The target is 8-oxo-dGTP diphosphatase from Caloramator.

Target sequence: MKEVTAAIIIEDDKVLIAKRKDGNIKGKWEFPGGKVEKGESYEDCLIREIKEELNIEIEIIKHYQTNIHTYDNGVIKLIAFIAKAETFDFVLSVHDEIKWVDASELLNFDLAPADIPIAEQLIKDINNNIL

Starting binder sequence: MIPMSEDMRRAYERARALHARGGSPALQEALEIYQRAYARNRHTGEPEALRLFRRLIRELQNELVDARARERARRAQ

Folding the sequences together gives this model.
């Protein structure tokens, strides 16, 4: 089972989503992150992946949600963290767009299937002032 | 009346003029000016100025997506 991290980067109640430019989920929006490598903590993975994919530094605030998602060809464990951007000089290597959106609008975007439960929980939590 | 360094003030004045001009090349240039000024000042800058620049960067990033989509739509017609 692959372990994949995701960053829920929040600034002033806006959430960052990024649109994949290639691969199985080309054209879909996601919470950016990536696959955990041997000997790497989830937090170290996420910091590395965000630097590689978006060129920014992040501060991880807390673990948010862990979900198991089944594709036709396998199962992933998706580990999502709330994070804050420390730098803002975005350079995209695997995405062709990024967007800052209200959580209430997340389900209006064509999200990667594994990210939909995260978006649903974010909408609930922000509406209830839990975040 | 946000307090800010002279470096950030010059960046603000220049980038806001480009932002007002519009179109994806000017929006991209404005974004880059704000991004570089933020990077230069993020450790020593006034908190309120830094918050303003983070907001302007986010707004420009969103606007560029929309501007490029509009430009693609015009070319397809």

All structures and outcomes here are computed predictions, and none has been confirmed by experiment.

## Candidate 1

The R58->K + V65->K variant is predicted to bind far less well than the reference, the best design so far, which is initially the starting binder. In the reference, binder R58 lies against target E11, D12 and W100, forming a salt bridge with D12, while binder V65 touches target E97. The variant cannot be placed reliably, and neither swap can be singled out.

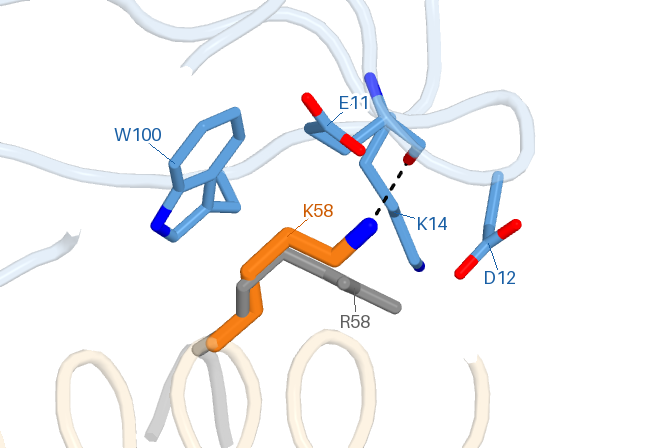
R58->K near target E11, D12, K14 and W100, with the old side chain gray, the new one orange and target residues blue. Throughout, dashed lines are the polar contacts of just the one model drawn; the text goes by what most predictions agree on, which may be fewer bonds.

## Candidate 2

Judged against the reference, the modelled hold of R54->W + D66->E is much looser. Both swaps alter salt bridges from the binder's third helix, R54 to target E11 and D66 to target K99. Tryptophan removes a charge and glutamate extends one outward, but without a dependable structure their effects remain inseparable.

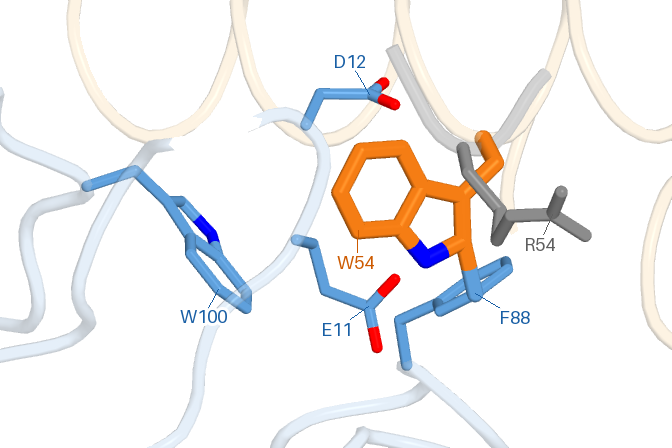
R54->W near target E11, D12, F88 and W100.

## Candidate 3

Following Q35->K + R58->E, the binder is expected to bind much less tightly. Binder Q35, in the second helix, originally hydrogen-bonds to the backbone of target F88. Glutamate at 58 could be repelled by target E11 and D12, although no convincing complex emerges to show which swap matters.

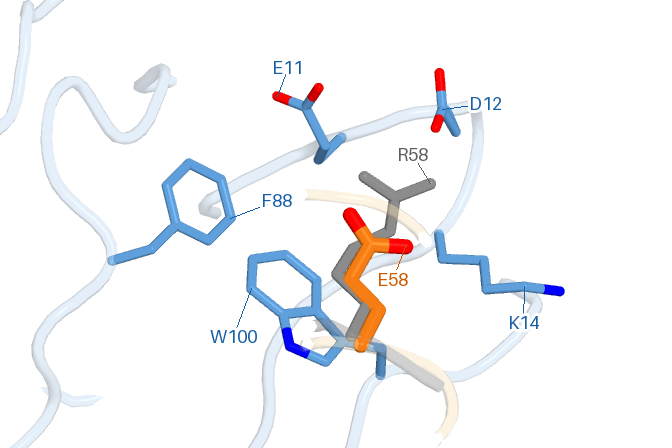
R58->E near target E11, D12, K14, F88 and W100.

## Candidate 4

Compared with the reference, R58->Y + N62->W is predicted to be far weaker. Both original residues touch target W100, and binder N62 hydrogen-bonds to its backbone. Two large rings may crowd this patch, but the variant's position on the target is uncertain.

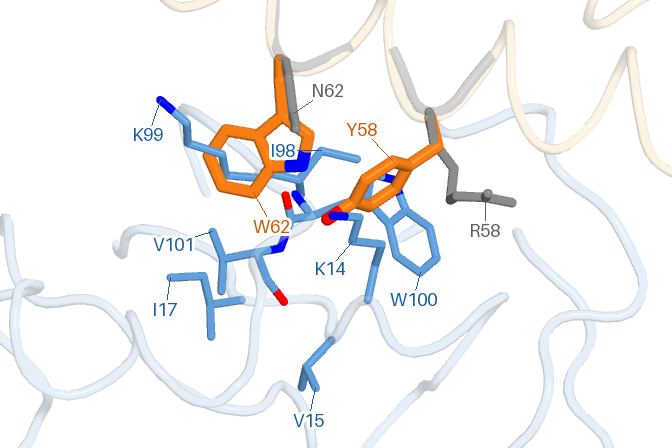
R58->Y + N62->W, laid onto the earlier design's pose, near target K14, I98, K99 and W100.

## Candidate 5

With R54->G applied, predicted binding is reduced. Glycine loses the salt bridge to target E11 and only grazes target F88. Binder R58 also slips off target D12, while binder Q61 gains a hydrogen bond to the F88 backbone. Poorer coverage of F88 may contribute, as may glycine's tendency to destabilize helices.

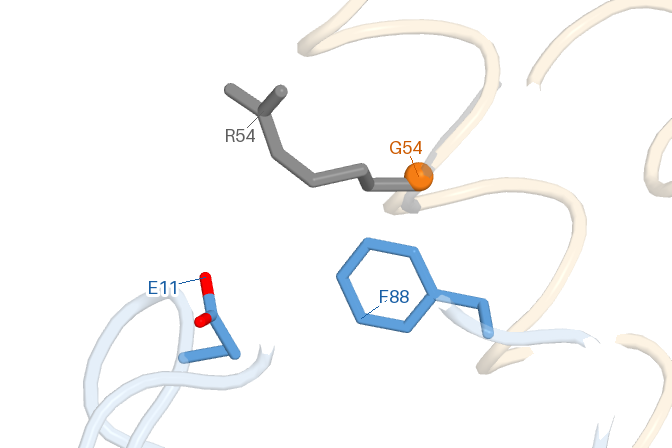
R54->G near target E11 and F88.

## Candidate 6

The D66->Q swap sharply reduces predicted binding. The aspartate forms a salt bridge with target K99, whereas neutral glutamine hardly reaches it. Since this swap stands alone, it suggests that the charge pair is an important anchor.

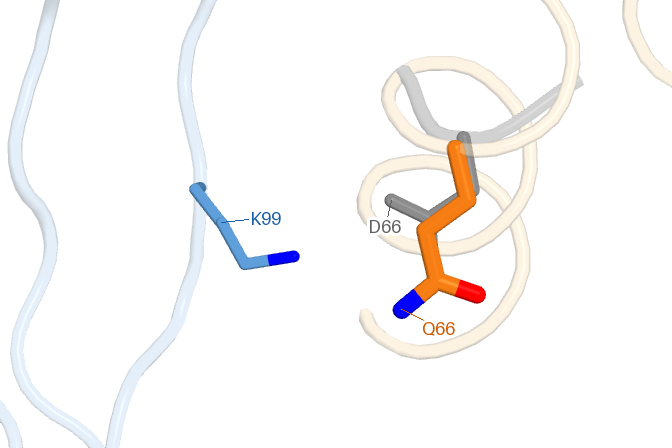
D66->Q near target K99.

## Candidate 7

Against the reference, the computed hold of R58->F is looser. The ring touches target E11, K14, F88 and W100 but gives up the D12 salt bridge, and binder N62 loses its side-by-side contact with W100. New salt bridges, from binder R54 to target D12 and binder R68 to target E97, do not compensate. A bulky ring may fit poorly here and disturb its neighbors.

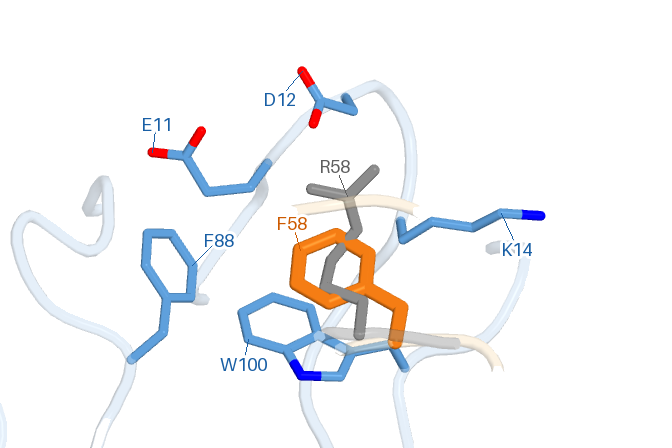
R58->F near target E11, D12, K14, F88 and W100.

## Candidate 8

Following V65->T, the binder is predicted to bind more tightly. Threonine keeps valine's contact with target E97 and adds a hydrogen bond to the backbone of target I98. The two side chains have nearly the same shape, so the hydroxyl probably satisfies an exposed backbone group without requiring extra room. This candidate becomes the reference.

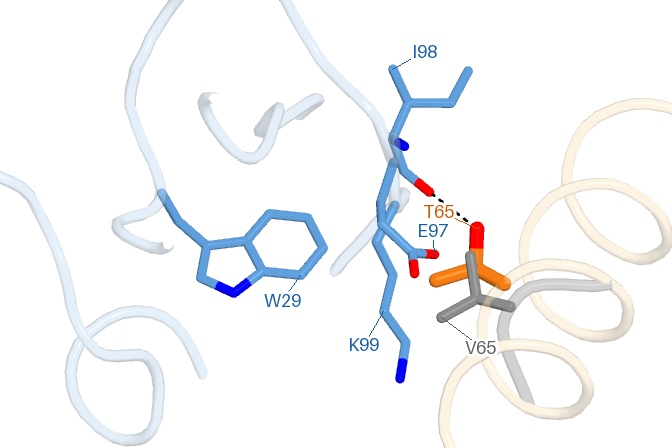
V65->T near target W29, E97, I98 and K99.

## Candidate 9

Relative to the new reference, N62->R is computed to be far weaker. Asparagine sits against target K99 and W100 and hydrogen-bonds to the W100 backbone, while the arginine variant finds no trustworthy placement. A long, positive side chain may be both too large and unwelcome beside K99.

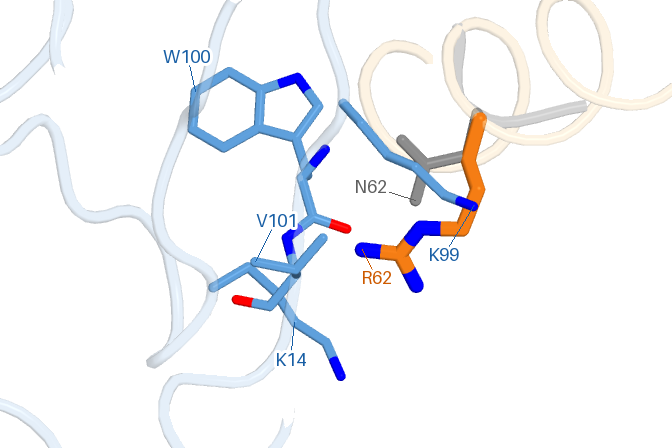
N62->R, laid onto the earlier design's pose, near target K14, K99, W100 and V101.

## Candidate 10

With R58->A applied, binding is expected to be maintained. Alanine still touches target W100 but leaves E11 and D12, and binder R54 settles against E11. The D12 salt bridge thus appears dispensable, which points to bulk as the likelier problem with phenylalanine. The reference is unchanged.

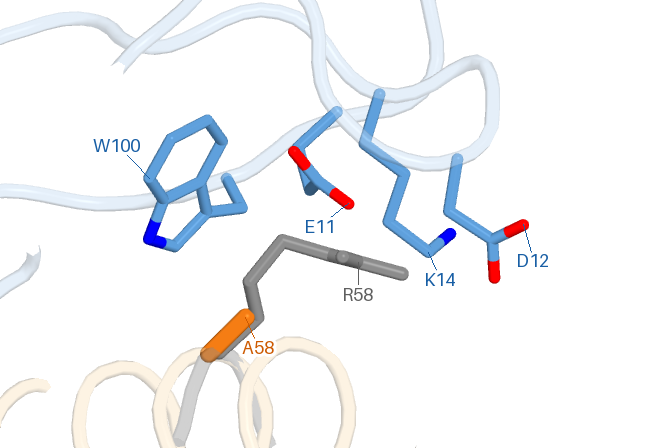
R58->A near target E11, D12, K14 and W100.

## Candidate 11

The R51->A + N62->Y variant greatly reduces predicted binding. Binder R51 has no lasting target contact, whereas N62 supplies the hydrogen bond to the target W100 backbone. The tyrosine is therefore the more plausible cause, but the swaps come together and yield no reliable complex.

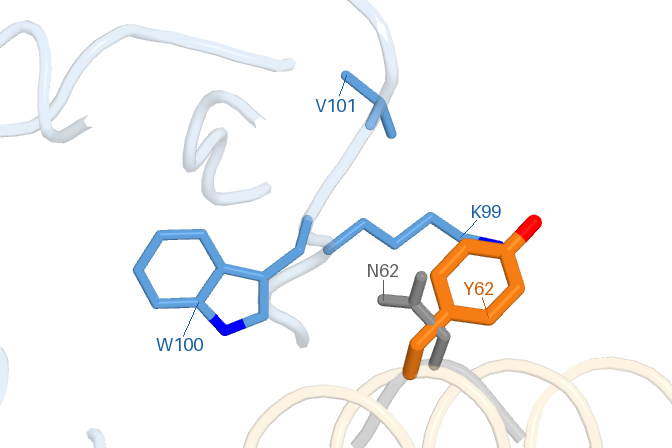
N62->Y near target K99, W100 and V101.

## Candidate 12

Judged against the reference, the predicted hold of Q35->K is looser. Lysine rests against target D89 but loses glutamine's hydrogen bond to the F88 backbone. Mere proximity to an acidic residue seems a poor substitute for that directed bond.

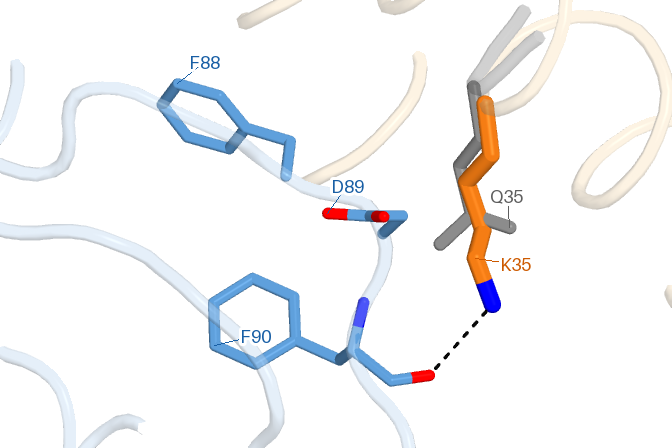
Q35->K near target F88, D89 and F90.

## Candidate 13

Following R21->Q, the binder is expected to bind about as tightly as the reference. Neither side chain at this position in the first helix keeps contact with the target, which fits the lack of effect. The swap is not retained.

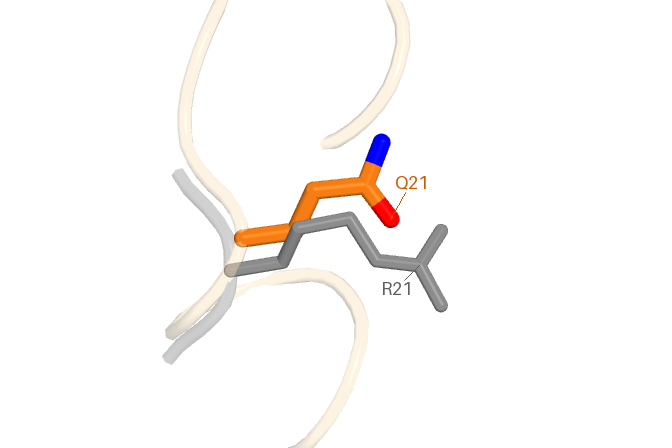
R21->Q, with no target residue close enough to draw.

## Candidate 14

Compared with the reference, R21->Q + T65->V is predicted to be weaker. Valine still touches target E97 but cannot hydrogen-bond to the I98 backbone. Because R21->Q alone is neutral, the loss probably comes from removing the hydroxyl, even though a like-charge approach of binder R72 to target K19 also disappears.

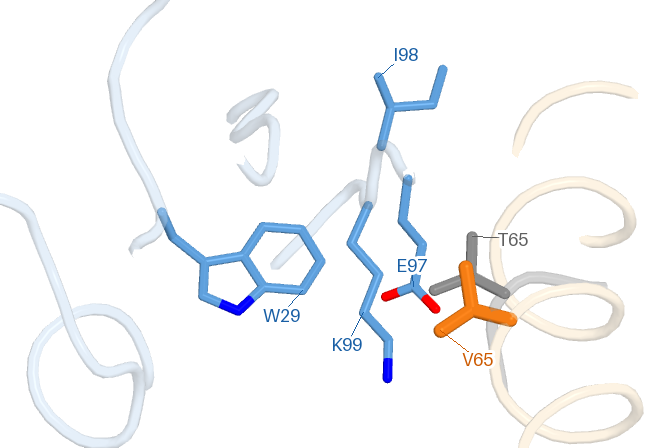
T65->V near target W29, E97, I98 and K99.

## Candidate 15

With T65->L applied, modelled binding is strongly reduced. Leucine touches target E97 and K99 but loses the I98 hydrogen bond, and binder N62 no longer nestles against target K99 and W100. Its greater bulk may push the neighboring helical turn away, which would explain why it fares worse than valine.

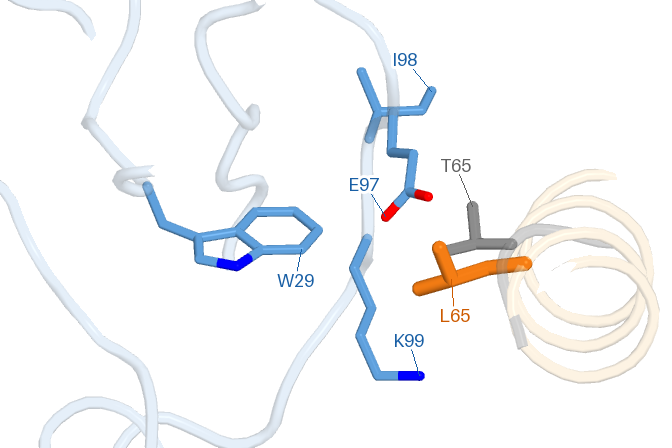
T65->L near target W29, E97, I98 and K99.

## Candidate 16

The R68->Y swap does essentially nothing to predicted binding. The arginine only brushes target E97, and tyrosine makes no persistent contact. Binder Q61 loses its contact with target I98 at no evident cost. Position 68 appears peripheral, and the reference stands.

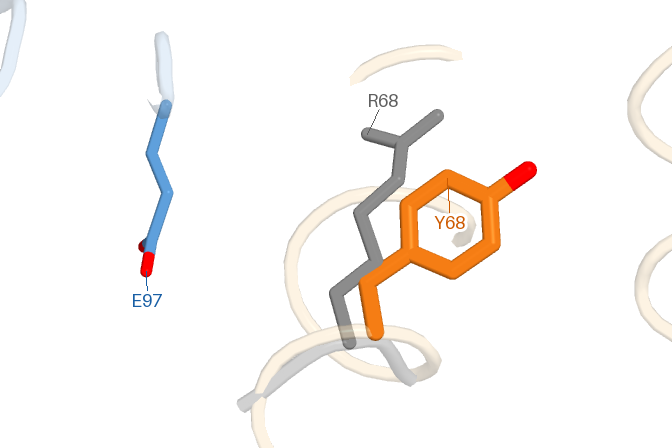
R68->Y near target E97.

## Candidate 17

The computed hold of R51->Q is neither firmer nor looser than that of the reference, which is kept. Glutamine skims target D12, which the arginine does not steadily engage. Binder R54 loses its salt bridge to target E11, suggesting that this bridge alone does not explain the cost of R54->G.

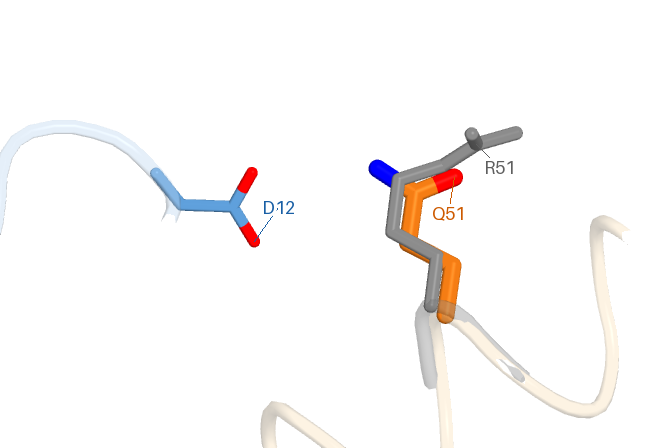
R51->Q near target D12.

## Candidate 18

Following R58->S, the binder is predicted to bind about as tightly as before. Like alanine, serine keeps only the contact with target W100, while binder R54 closes against target E11. Small side chains seem tolerated here but offer no advantage, so arginine stays.

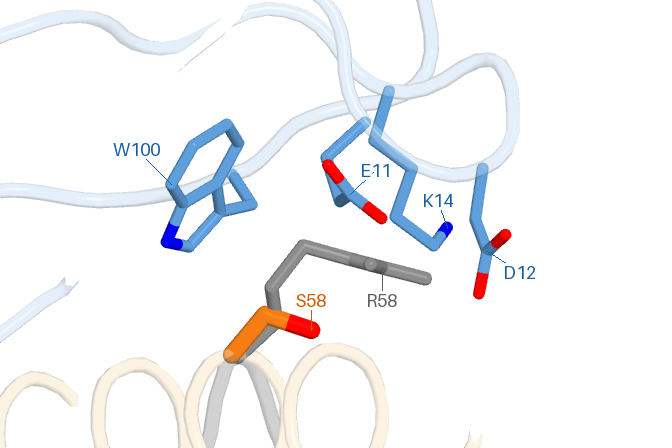
R58->S near target E11, D12, K14 and W100.

## Candidate 19

Compared with the reference, H19->R + Q61->I is predicted to be stronger. Isoleucine trades glutamine's hydrogen bond to target W100 for nonpolar contact with it, while still touching target F90 and I98. Binder R54 and T65 gain contact with target E11 and K99, respectively, binder R58 adds a salt bridge to E11, and binder R72 moves away from target K19. Binder position 19 makes no sustained contact with either side chain. A better match to the hydrophobic patch is thus the likelier explanation, although neither swap is tested alone. Both are carried forward.

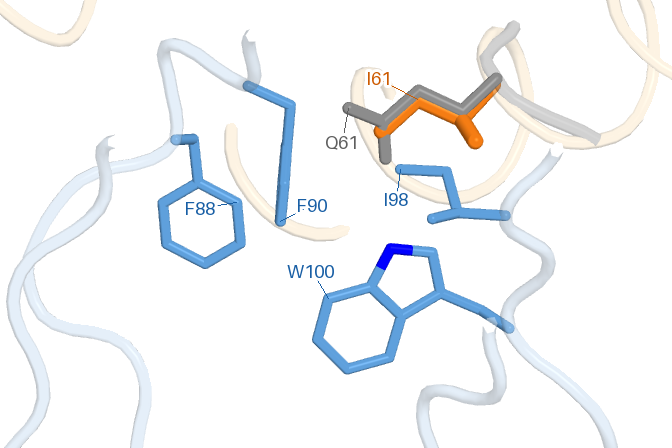
Q61->I near target F88, F90, I98 and W100.

## The final design and the target's preferences

The best design overall is candidate 19, carrying H19->R + Q61->I + V65->T. Its interface is modelled with confidence, and it is predicted to bind far better than the starting binder.

Final binder sequence: MIPMSEDMRRAYERARALRARGGSPALQEALEIYQRAYARNRHTGEPEALRLFRRLIRELINELTDARARERARRAQ

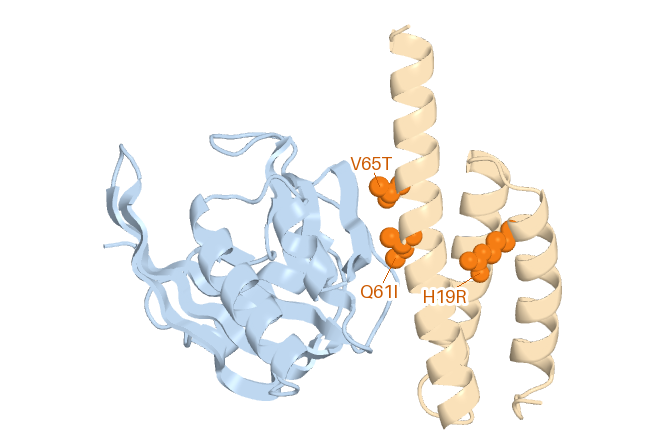
The whole final complex, with the target pale blue, the binder pale orange and side chains that differ from the start as orange spheres.

The predictions favor a binder that covers the target's hydrophobic F88, F90, I98 and W100 while hydrogen-bonding to the nearby backbone. Binder Y38, R54 and I57 surround F88, and isoleucine at 61 appears to suit the other three, though that evidence comes from a paired swap. The backbone bonds call for well-placed polar side chains: binder Q35 to target F88, N62 to W100 and T65 to I98. Binder R42 and R72 also reach the target E86 backbone and E97 side chain, but neither is varied.

Among the charges, the predictions most clearly favor aspartate at binder 66 opposite target K99. The salt bridges to target E11 and D12 appear less critical, and binder 58 accepts arginine, alanine or serine. Binder positions 21, 51 and 68 tolerate the single swaps tried. The changes to avoid are lysine at 35, glycine at 54, an aromatic ring at 58, large side chains at 62, loss of the hydroxyl or added bulk at 65, and loss of the negative charge at 66.